Nanobody variants against a DUF982 domain-containing protein

The target is a DUF982 domain-containing protein from Rhizobiaceae. Its site spans strand, helix and loop residues, combining a hydrophobic patch with several acidic side chains. All structures and binding outcomes here are computed predictions, and none is measured experimentally.

Target sequence: MTTHKTGKWLRAVFVEIEFEEETAVLQIDNTREAAECLSNLWPYDDGIEFLNAVRLCSAAMDGRTDDESARVAFMAAAMEADIAVPIH

Starting nanobody (VHH) sequence: DVQLVESGGGLVQAGGSLRLSCAASGFTFSFYFMYWGRQAPGKGREWVSGISGGYSSIAYASSVKGRFTISRDNAKNTLYLQMNNLKPEDTALYYCARFSLSSSRRFAYWGQGTQVTVSS

Folding the sequences together gives this model.
Amino acid sequence: MTTHKTGKWLRAVFVEIEFEEETAVLQIDNTREAAECLSNLWPYDDGIEFLNAVRLCSAAMDGRTDDESARVAFMAAAMEADIAVPIH
Amino acid sequence: DVQLVESGGGLVQAGGSLRLSCAASGFTFSFYFMYWGRQAPGKGREWVSGISGGYSSIAYASSVKGRFTISRDNAKNTLYLQMNNLKPEDTALYYCARFSLSSSRRFAYWGQGTQVTVSS
């Protein structure tokens, strides 16, 4: 991987992902990991916020927008899918 | 096409250690979140641990946290599970898995598994 951007977030987003018959909480703290989560762990593939998060994470990895925009979009997608974990 | 082949299981005394490996082929390994599951005789499948392709998102089931360590080597297309301080209740068929997103449901791809038997 040739890095021109780390994609690191100042505030992580926590999501609940179902594996088998159980759930696990994943800490997502960068845009690359968010993109992976959207592409192969997401419970749905047709939500409006999901599609926006895919677009903005891709744009941020290409340097076309900032990582905070990707983080906000990812959080909105997680809320849409009802998998966002509140921070205490 | 997708193949996952687990190895490293065996019989071990309680308190002992084993290291499992999962050789992956048929897909771009580094793009996928990978996980270990296990199935004890007469029980349903249990999630054990998962790790992201970028190494930074790692999670463990509460029953194994502190005893098991998941890792991967993307250059070798291999997923690992270091199991320490093994207990009889860890006895199970251990398998590695990944998801594939399709239309309206996710599918897990998993291997045939490797047996871990912990004697007391």
């Amino acid at each position: 991987m040739t890095t021109h951007k780390t994609g690191k977030w100042l505030r992580a987003v926590f999501v609940e992902i179902e594996f088998e018959e159980e759930t696990a909480v994943l800490q997502i703290d960068n845009t690359r990991e968010a993109a992976e989560c959207l592409s192969n762990l997401w419970p749905y593939d047709d939500g409006i916020e999901f599609l926006n998060a895919v677009r903005l994470c891709s744009a941020a990895m290409d340097g076309r927008t900032d990582d905070e925009s990707a983080r906000v979009a990812f959080m909105a997608a997680a809320m849409e899918a009802d998998i966002a974990v509140p921070i205490h | 096409d997708v193949q996952l082949v687990e190895s490293g299981g065996g019989l071990v005394q309680a308190g002992g250690s084993l290291r499992l490996s999962c050789a992956a082929s048929g897909f771009t390994f580094s793009f996928y979140f990978m996980y270990w599951g296990r199935q004890a005789p007469g029980k349903g499948r249990e999630w054990v641990s998962g790790i992201s392709g970028g190494y930074s998102s790692i999670a463990y089931a509460s029953s194994v946290k502190g005893r098991f360590t998941i890792s991967r080597d993307n250059a070798k297309n291999t997923l690992y599970l270091q199991m320490n301080n093994l207990k009889p209740e860890d006895t199970a068929l251990y398998y590695c898995a990944r998801f594939s997103l399709s239309s309206s449901r996710r599918f897990a791809y998993w291997g045939q598994g490797t047996q871990v038997t912990v004697s007391s």

Numbering is sequential along each chain, not by an antibody scheme. Every mutation is in the binder, and each design is made from, and compared with, the best design so far.

(1) Our model estimates that phenylalanine in place of Tyr32 and arginine in place of Tyr35, both in CDR1, greatly diminish binding. Originally, Tyr32 rests against target Asn40, while Tyr35 contacts target Phe19 and hydrogen-bonds to Glu20. The variant cannot be placed reliably on the target. Lost aromatic packing may contribute, but the two mutations cannot be judged separately. Neither is kept.

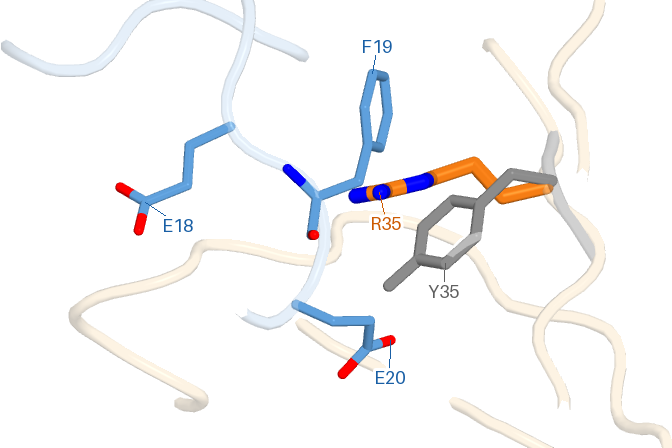
Arginine (orange) in place of Tyr35 (gray), overlaid on the earlier design's pose, with target Glu18, Phe19 and Glu20 (blue). These views use one predicted model apiece and draw its polar contacts as dashes; the text follows the consensus of the predictions, so the two can differ.

(2) With tyrosine in place of Gly53 in CDR2 and leucine in place of Phe99 in CDR3, predicted binding weakens sharply. The Gly53 backbone normally hydrogen-bonds to target Glu36, and Phe99 lies against target Phe19 and Leu41. No dependable binding arrangement emerges for the variant. Crowding at 53 or reduced packing at 99 could be responsible, and both mutations are dropped.

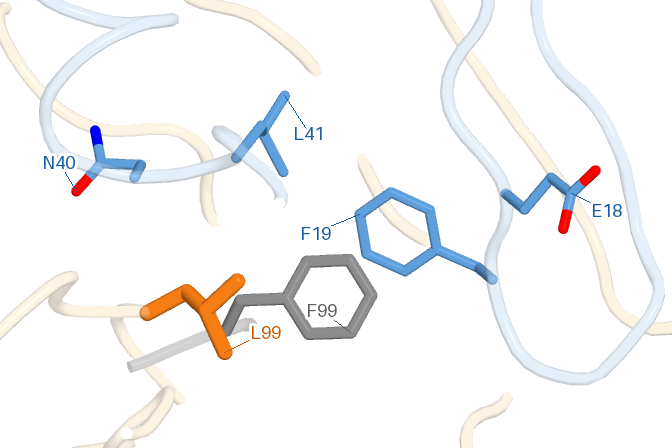
Leucine in place of Phe99, with target Phe19, Asn40 and Leu41.

(3) The variant with aspartate in place of Phe31 in CDR1 and tyrosine in place of Phe99 is predicted to perform on par with the starting design. Position 31 exchanges a backbone hydrogen bond to target Asn40 for a salt bridge with Arg32. Tyr99 still meets target Phe19 but trades Leu41 packing for a hydrogen bond to the Glu20 backbone. Gains and losses may cancel, and the starting design stays.

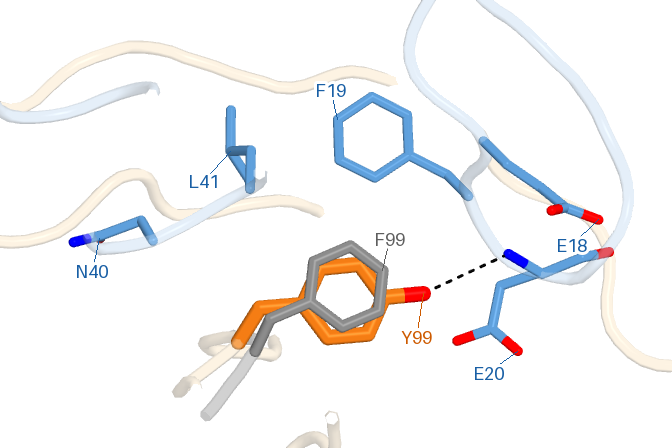
Tyrosine in place of Phe99, with target Phe19, Glu20 and Leu41.

(4) For this binder, leucine in place of Arg106 in CDR3 severely hinders predicted binding. Arg106 hydrogen-bonds to the target backbone at Glu18 and Leu41, bridging a strand and a helix. A leucine side chain cannot make these bonds, which may explain why the variant's placement becomes uncertain. Arg106 is retained.

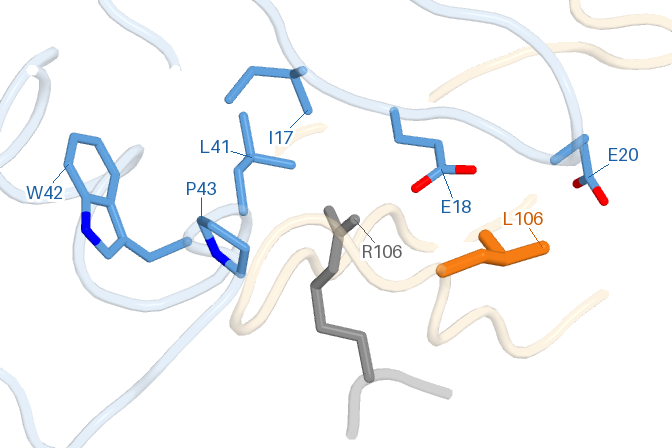
Leucine in place of Arg106, overlaid on the earlier design's pose, with target Glu18, Leu41 and Trp42.

(5) Arginine in place of Leu101 in CDR3 is expected to raise affinity substantially. Leucine sits against target Asp45, a nonpolar group beside a charged one. Arginine preserves that contact and adds a hydrogen bond to the backbone of target Trp42. Its positive charge probably also suits this acidic loop, although no salt bridge is modelled. This becomes the best design so far.

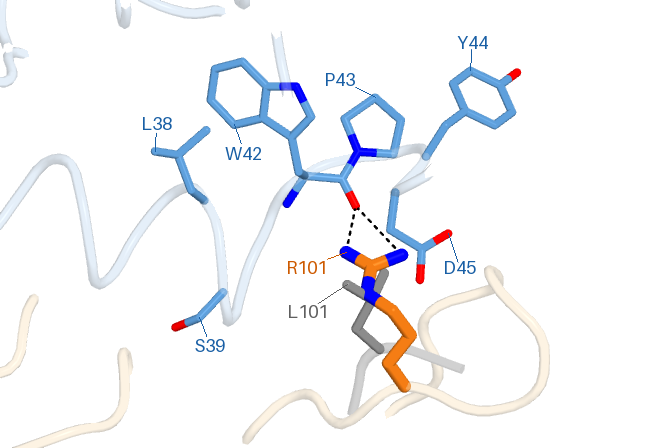
Arginine in place of Leu101, with target Trp42, Pro43 and Asp45.

(6) Our model estimates that aspartate in place of Phe31, with glycine in place of Ser104 in CDR3, boosts binding. Position 31 only grazes target Glu36 and Asn40, both before and after. Ser104 brushes target Pro43, Tyr44 and Asp45, and glycine brushes only Asp45. Elsewhere, framework Trp47 gains contact with target Glu22. These small shifts do not clearly explain the gain, and neither mutation can be credited alone. Both are carried forward.

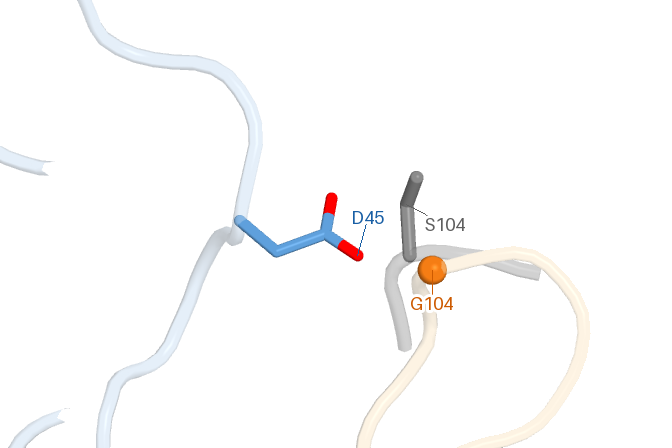
Glycine in place of Ser104, with target Asp45.

(7) With leucine in place of Tyr35 and alanine in place of Arg101, modelled binding weakens greatly. Leu35 loses the tyrosine's hold on target Phe19 and Glu20. Ala101 gives up target Trp42 and Asp45 for a main-chain hydrogen bond with Ser39. Other contacts rearrange, with framework Arg45 leaving target Glu20 and binder Ser103 bonding to target Asp45. Either shortened side chain could account for the decline, and neither is kept.

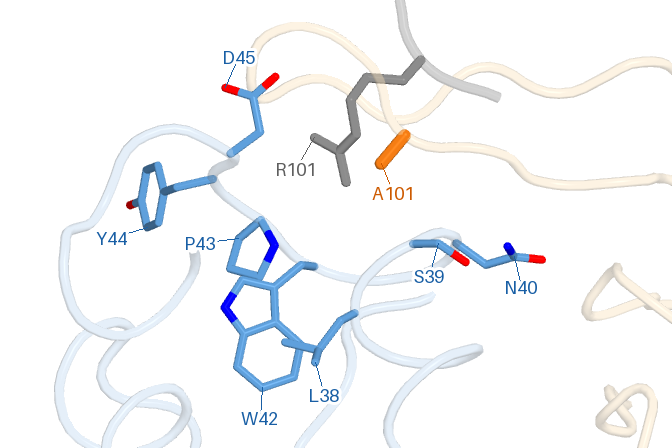
Alanine in place of Arg101, with target Ser39, Trp42 and Asp45.

(8) The variant with leucine in place of Tyr32 and methionine in place of Phe33, both in CDR1, is predicted to perform far worse than the best design so far. Tyr32 contacts target Asn40, and Phe33 covers target Phe19, Leu26 and Leu41. The variant yields no reliable complex. Flexible methionine may fill this patch less well than a ring, though its effect is not isolated. Both aromatic residues stay.

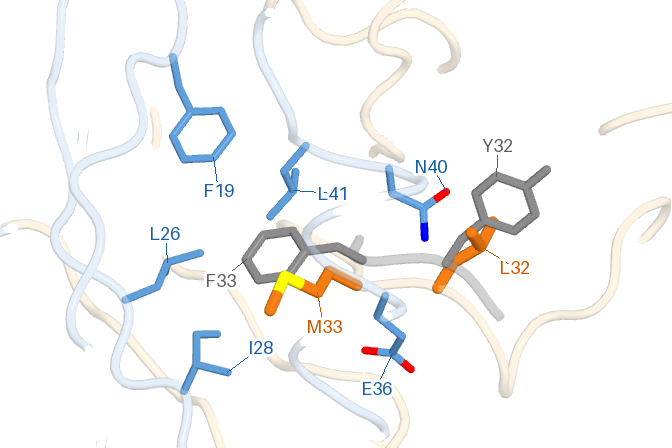
Leucine in place of Tyr32 and methionine in place of Phe33, with target Phe19, Leu26, Asn40 and Leu41.

(9) For this binder, threonine in place of Arg101 hinders predicted binding. The hydrogen bond to the backbone of target Trp42 disappears, and contact with Asp45 becomes marginal. Threonine is polar but appears too short to engage this loop, so arginine remains.

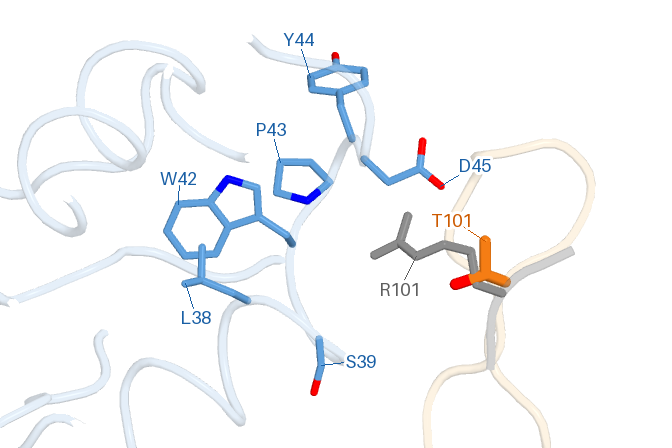
Threonine in place of Arg101, with target Trp42, Pro43 and Asp45.

(10) Threonine in place of Gly104 is expected to lower affinity markedly. Glycine lightly touches target Asp45, and threonine merely skims Pro43, Tyr44 and Asp45, so the contacts do not explain the loss. A branched residue may restrict the shape of CDR3. Glycine is retained.

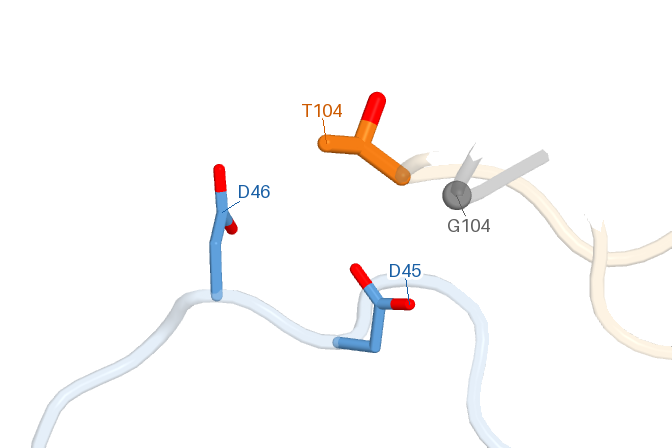
Threonine in place of Gly104, with target Asp45 and Asp46.

(11) Our model estimates that arginine in place of Ser56 in CDR2 leaves binding about the same. Serine has only glancing contact with target Asp29, Asn30 and Glu33. Arginine forms a salt bridge with Asp29 and lies along Glu33, but also approaches target Lys8. Repulsion from that lysine may offset the new contacts, and the mutation is not adopted.

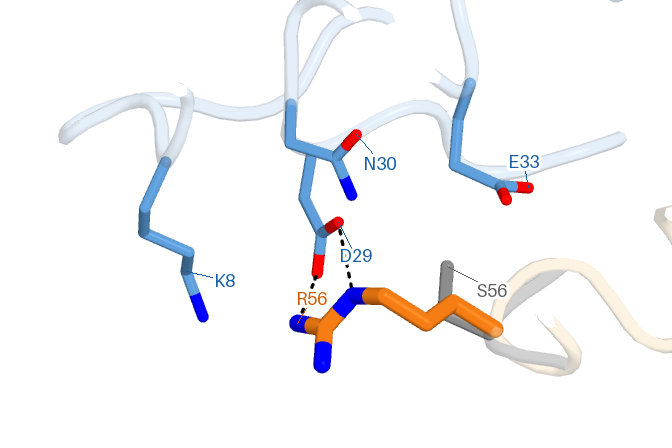
Arginine in place of Ser56, with target Lys8, Asp29 and Glu33.

(12) With arginine in place of Ser57 in CDR2, predicted binding weakens sharply. Serine hydrogen-bonds to target Glu33 and the Gln27 backbone. Arginine replaces these bonds with packing against Glu33 and a salt bridge to Asp29. Binder Phe33 and Gly54 also lose backbone bonds to target Glu36 and Glu33, respectively, suggesting that the long side chain disturbs the surrounding fit. It is not kept.

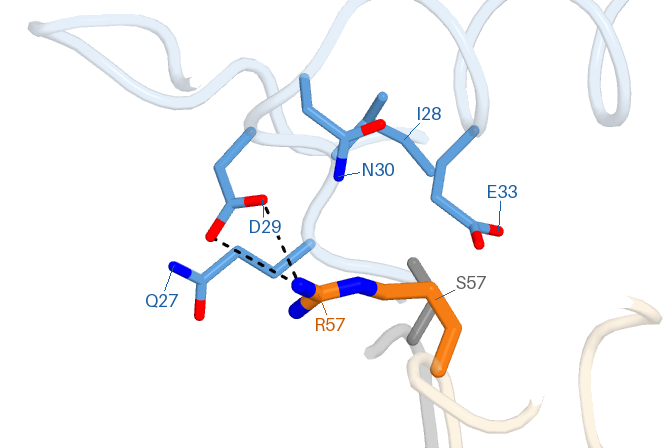
Arginine in place of Ser57, with target Gln27, Asp29 and Glu33.

(13) The variant with lysine in place of Tyr35 is predicted to perform far worse than the best design so far. Although lysine could in principle pair with target Glu20, no trustworthy placement is found. Positive charge seems a poor substitute for a ring against target Phe19 and a hydrogen bond to Glu20, consistent with design 1. Tyrosine stays.

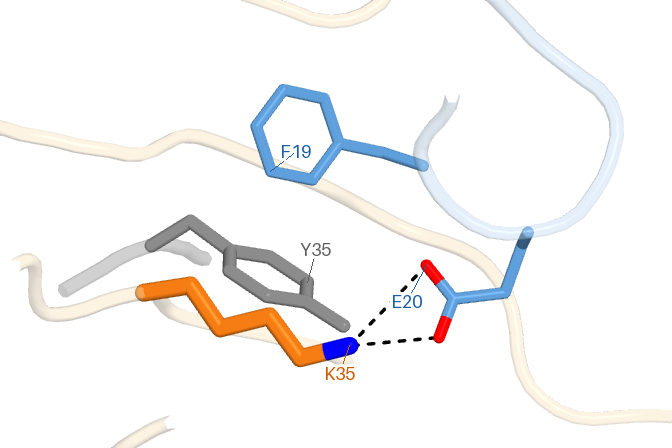
Lysine in place of Tyr35, with target Phe19 and Glu20.

(14) For this binder, tryptophan in place of Gly54 in CDR2 hinders predicted binding. Tryptophan keeps the backbone bond to target Glu33 and adds packing against Arg32 and Glu33, while binder Ser56 gains a bond to target Asn30. However, binder Phe33 and Ser57 lose their hydrogen bonds to target Glu36 and Glu33, respectively. The added bulk may cost more than it contributes, so glycine remains.

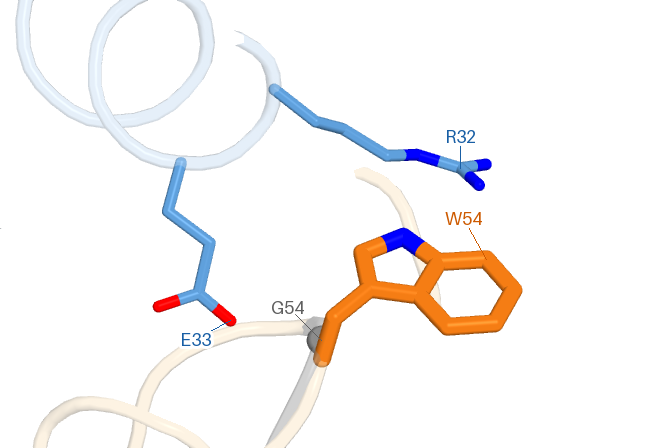
Tryptophan in place of Gly54, with target Arg32 and Glu33.

(15) Threonine in place of Ser57 is expected to raise affinity. It preserves the hydrogen bond to target Glu33 and exchanges the bond to the Gln27 backbone for packing against Leu26. Binder Tyr32 loses its packing with target Asn40, and Gly54 its bond to target Glu33. The extra methyl group plausibly outweighs these losses by reaching the hydrophobic patch. This mutation is carried forward.

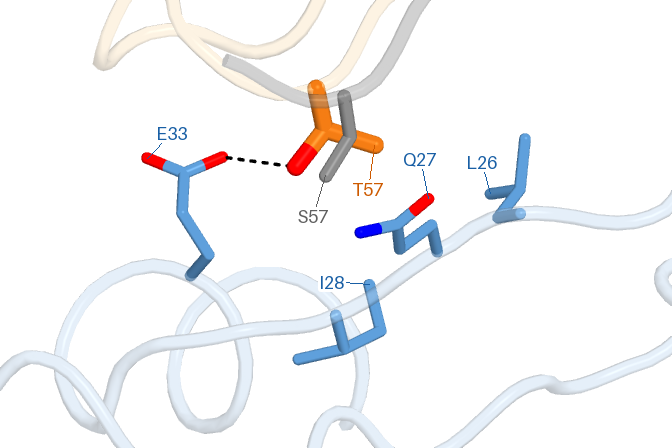
Threonine in place of Ser57, with target Leu26, Gln27 and Glu33.

(16) Our model estimates that valine in place of Phe99 diminishes binding. Valine still contacts target Phe19 and Leu41, but presumably covers them less fully. Binder Asp31 and Ser56 lose the hydrogen bonds they now make to target Asn40 and Glu33, while binder Gly54 and Arg106 gain contacts with target Glu36 and Trp42. Phenylalanine is retained.

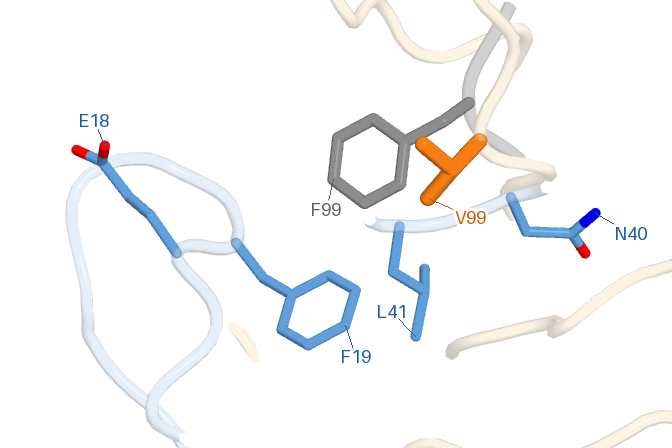
Valine in place of Phe99, with target Phe19, Asn40 and Leu41.

(17) With threonine in place of Ser30 in CDR1, predicted binding is essentially unchanged. Serine scarcely reaches target Arg32 and Glu36, whereas threonine hydrogen-bonds to Arg32 through its backbone. This apparently peripheral bond seems to add little, and serine stays.

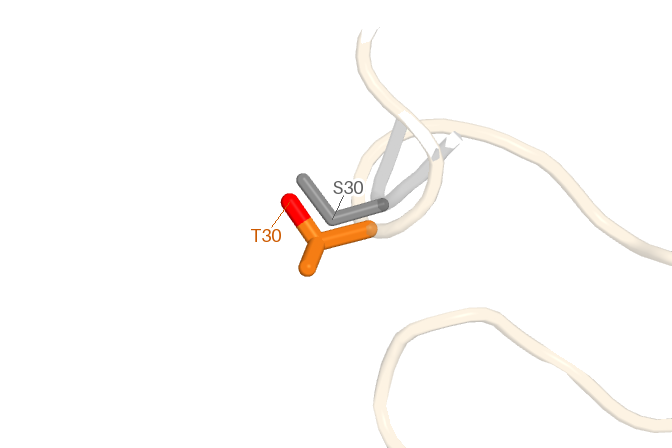
Threonine in place of Ser30, with no target residue near enough to be drawn.

The best design overall is design 15, which is predicted to bind far better than the starting nanobody. It carries aspartate in place of Phe31, threonine in place of Ser57, arginine in place of Leu101 and glycine in place of Ser104, and its interface is modelled with confidence.

Final sequence: DVQLVESGGGLVQAGGSLRLSCAASGFTFSDYFMYWGRQAPGKGREWVSGISGGYSTIAYASSVKGRFTISRDNAKNTLYLQMNNLKPEDTALYYCARFSRSSGRRFAYWGQGTQVTVSS

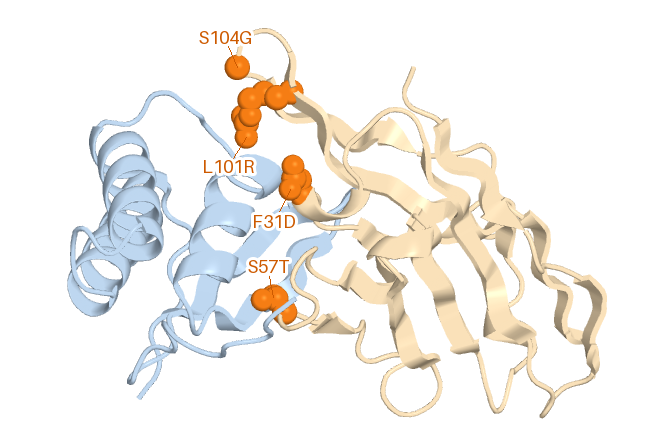
The final complex, with the target in pale blue, the binder in pale orange and side chains that differ from the start as orange spheres.

The predictions favor a binder that covers target Phe19, Leu26 and Leu41 with aromatic side chains. Single mutations support tyrosine at binder position 35, where it also bonds to target Glu20, and phenylalanine over valine at 99. Binder Phe33 reaches all three patch residues but is changed only alongside another mutation, and framework Trp47 adds packing that is untested.

Around this patch, the predictions favor arginines at binder positions 101 and 106, long enough to hydrogen-bond to the target backbone. CDR2 fares best with glycine at 54 and threonine at 57, which meets both target Leu26 and Glu33. Aspartate at 31 and glycine at 104 are favored as a pair, while positions 30 and 56 tolerate the substitutions tried. The changes to avoid are loss of the central aromatic rings, shortening of either of these arginines, large side chains at 54 or 57, and threonine at 104. Although the site is acidic, added positive charge is not a general route to better predicted binding: it helps at 101, is neutral at 56 and is strongly disfavored at 35 and 57.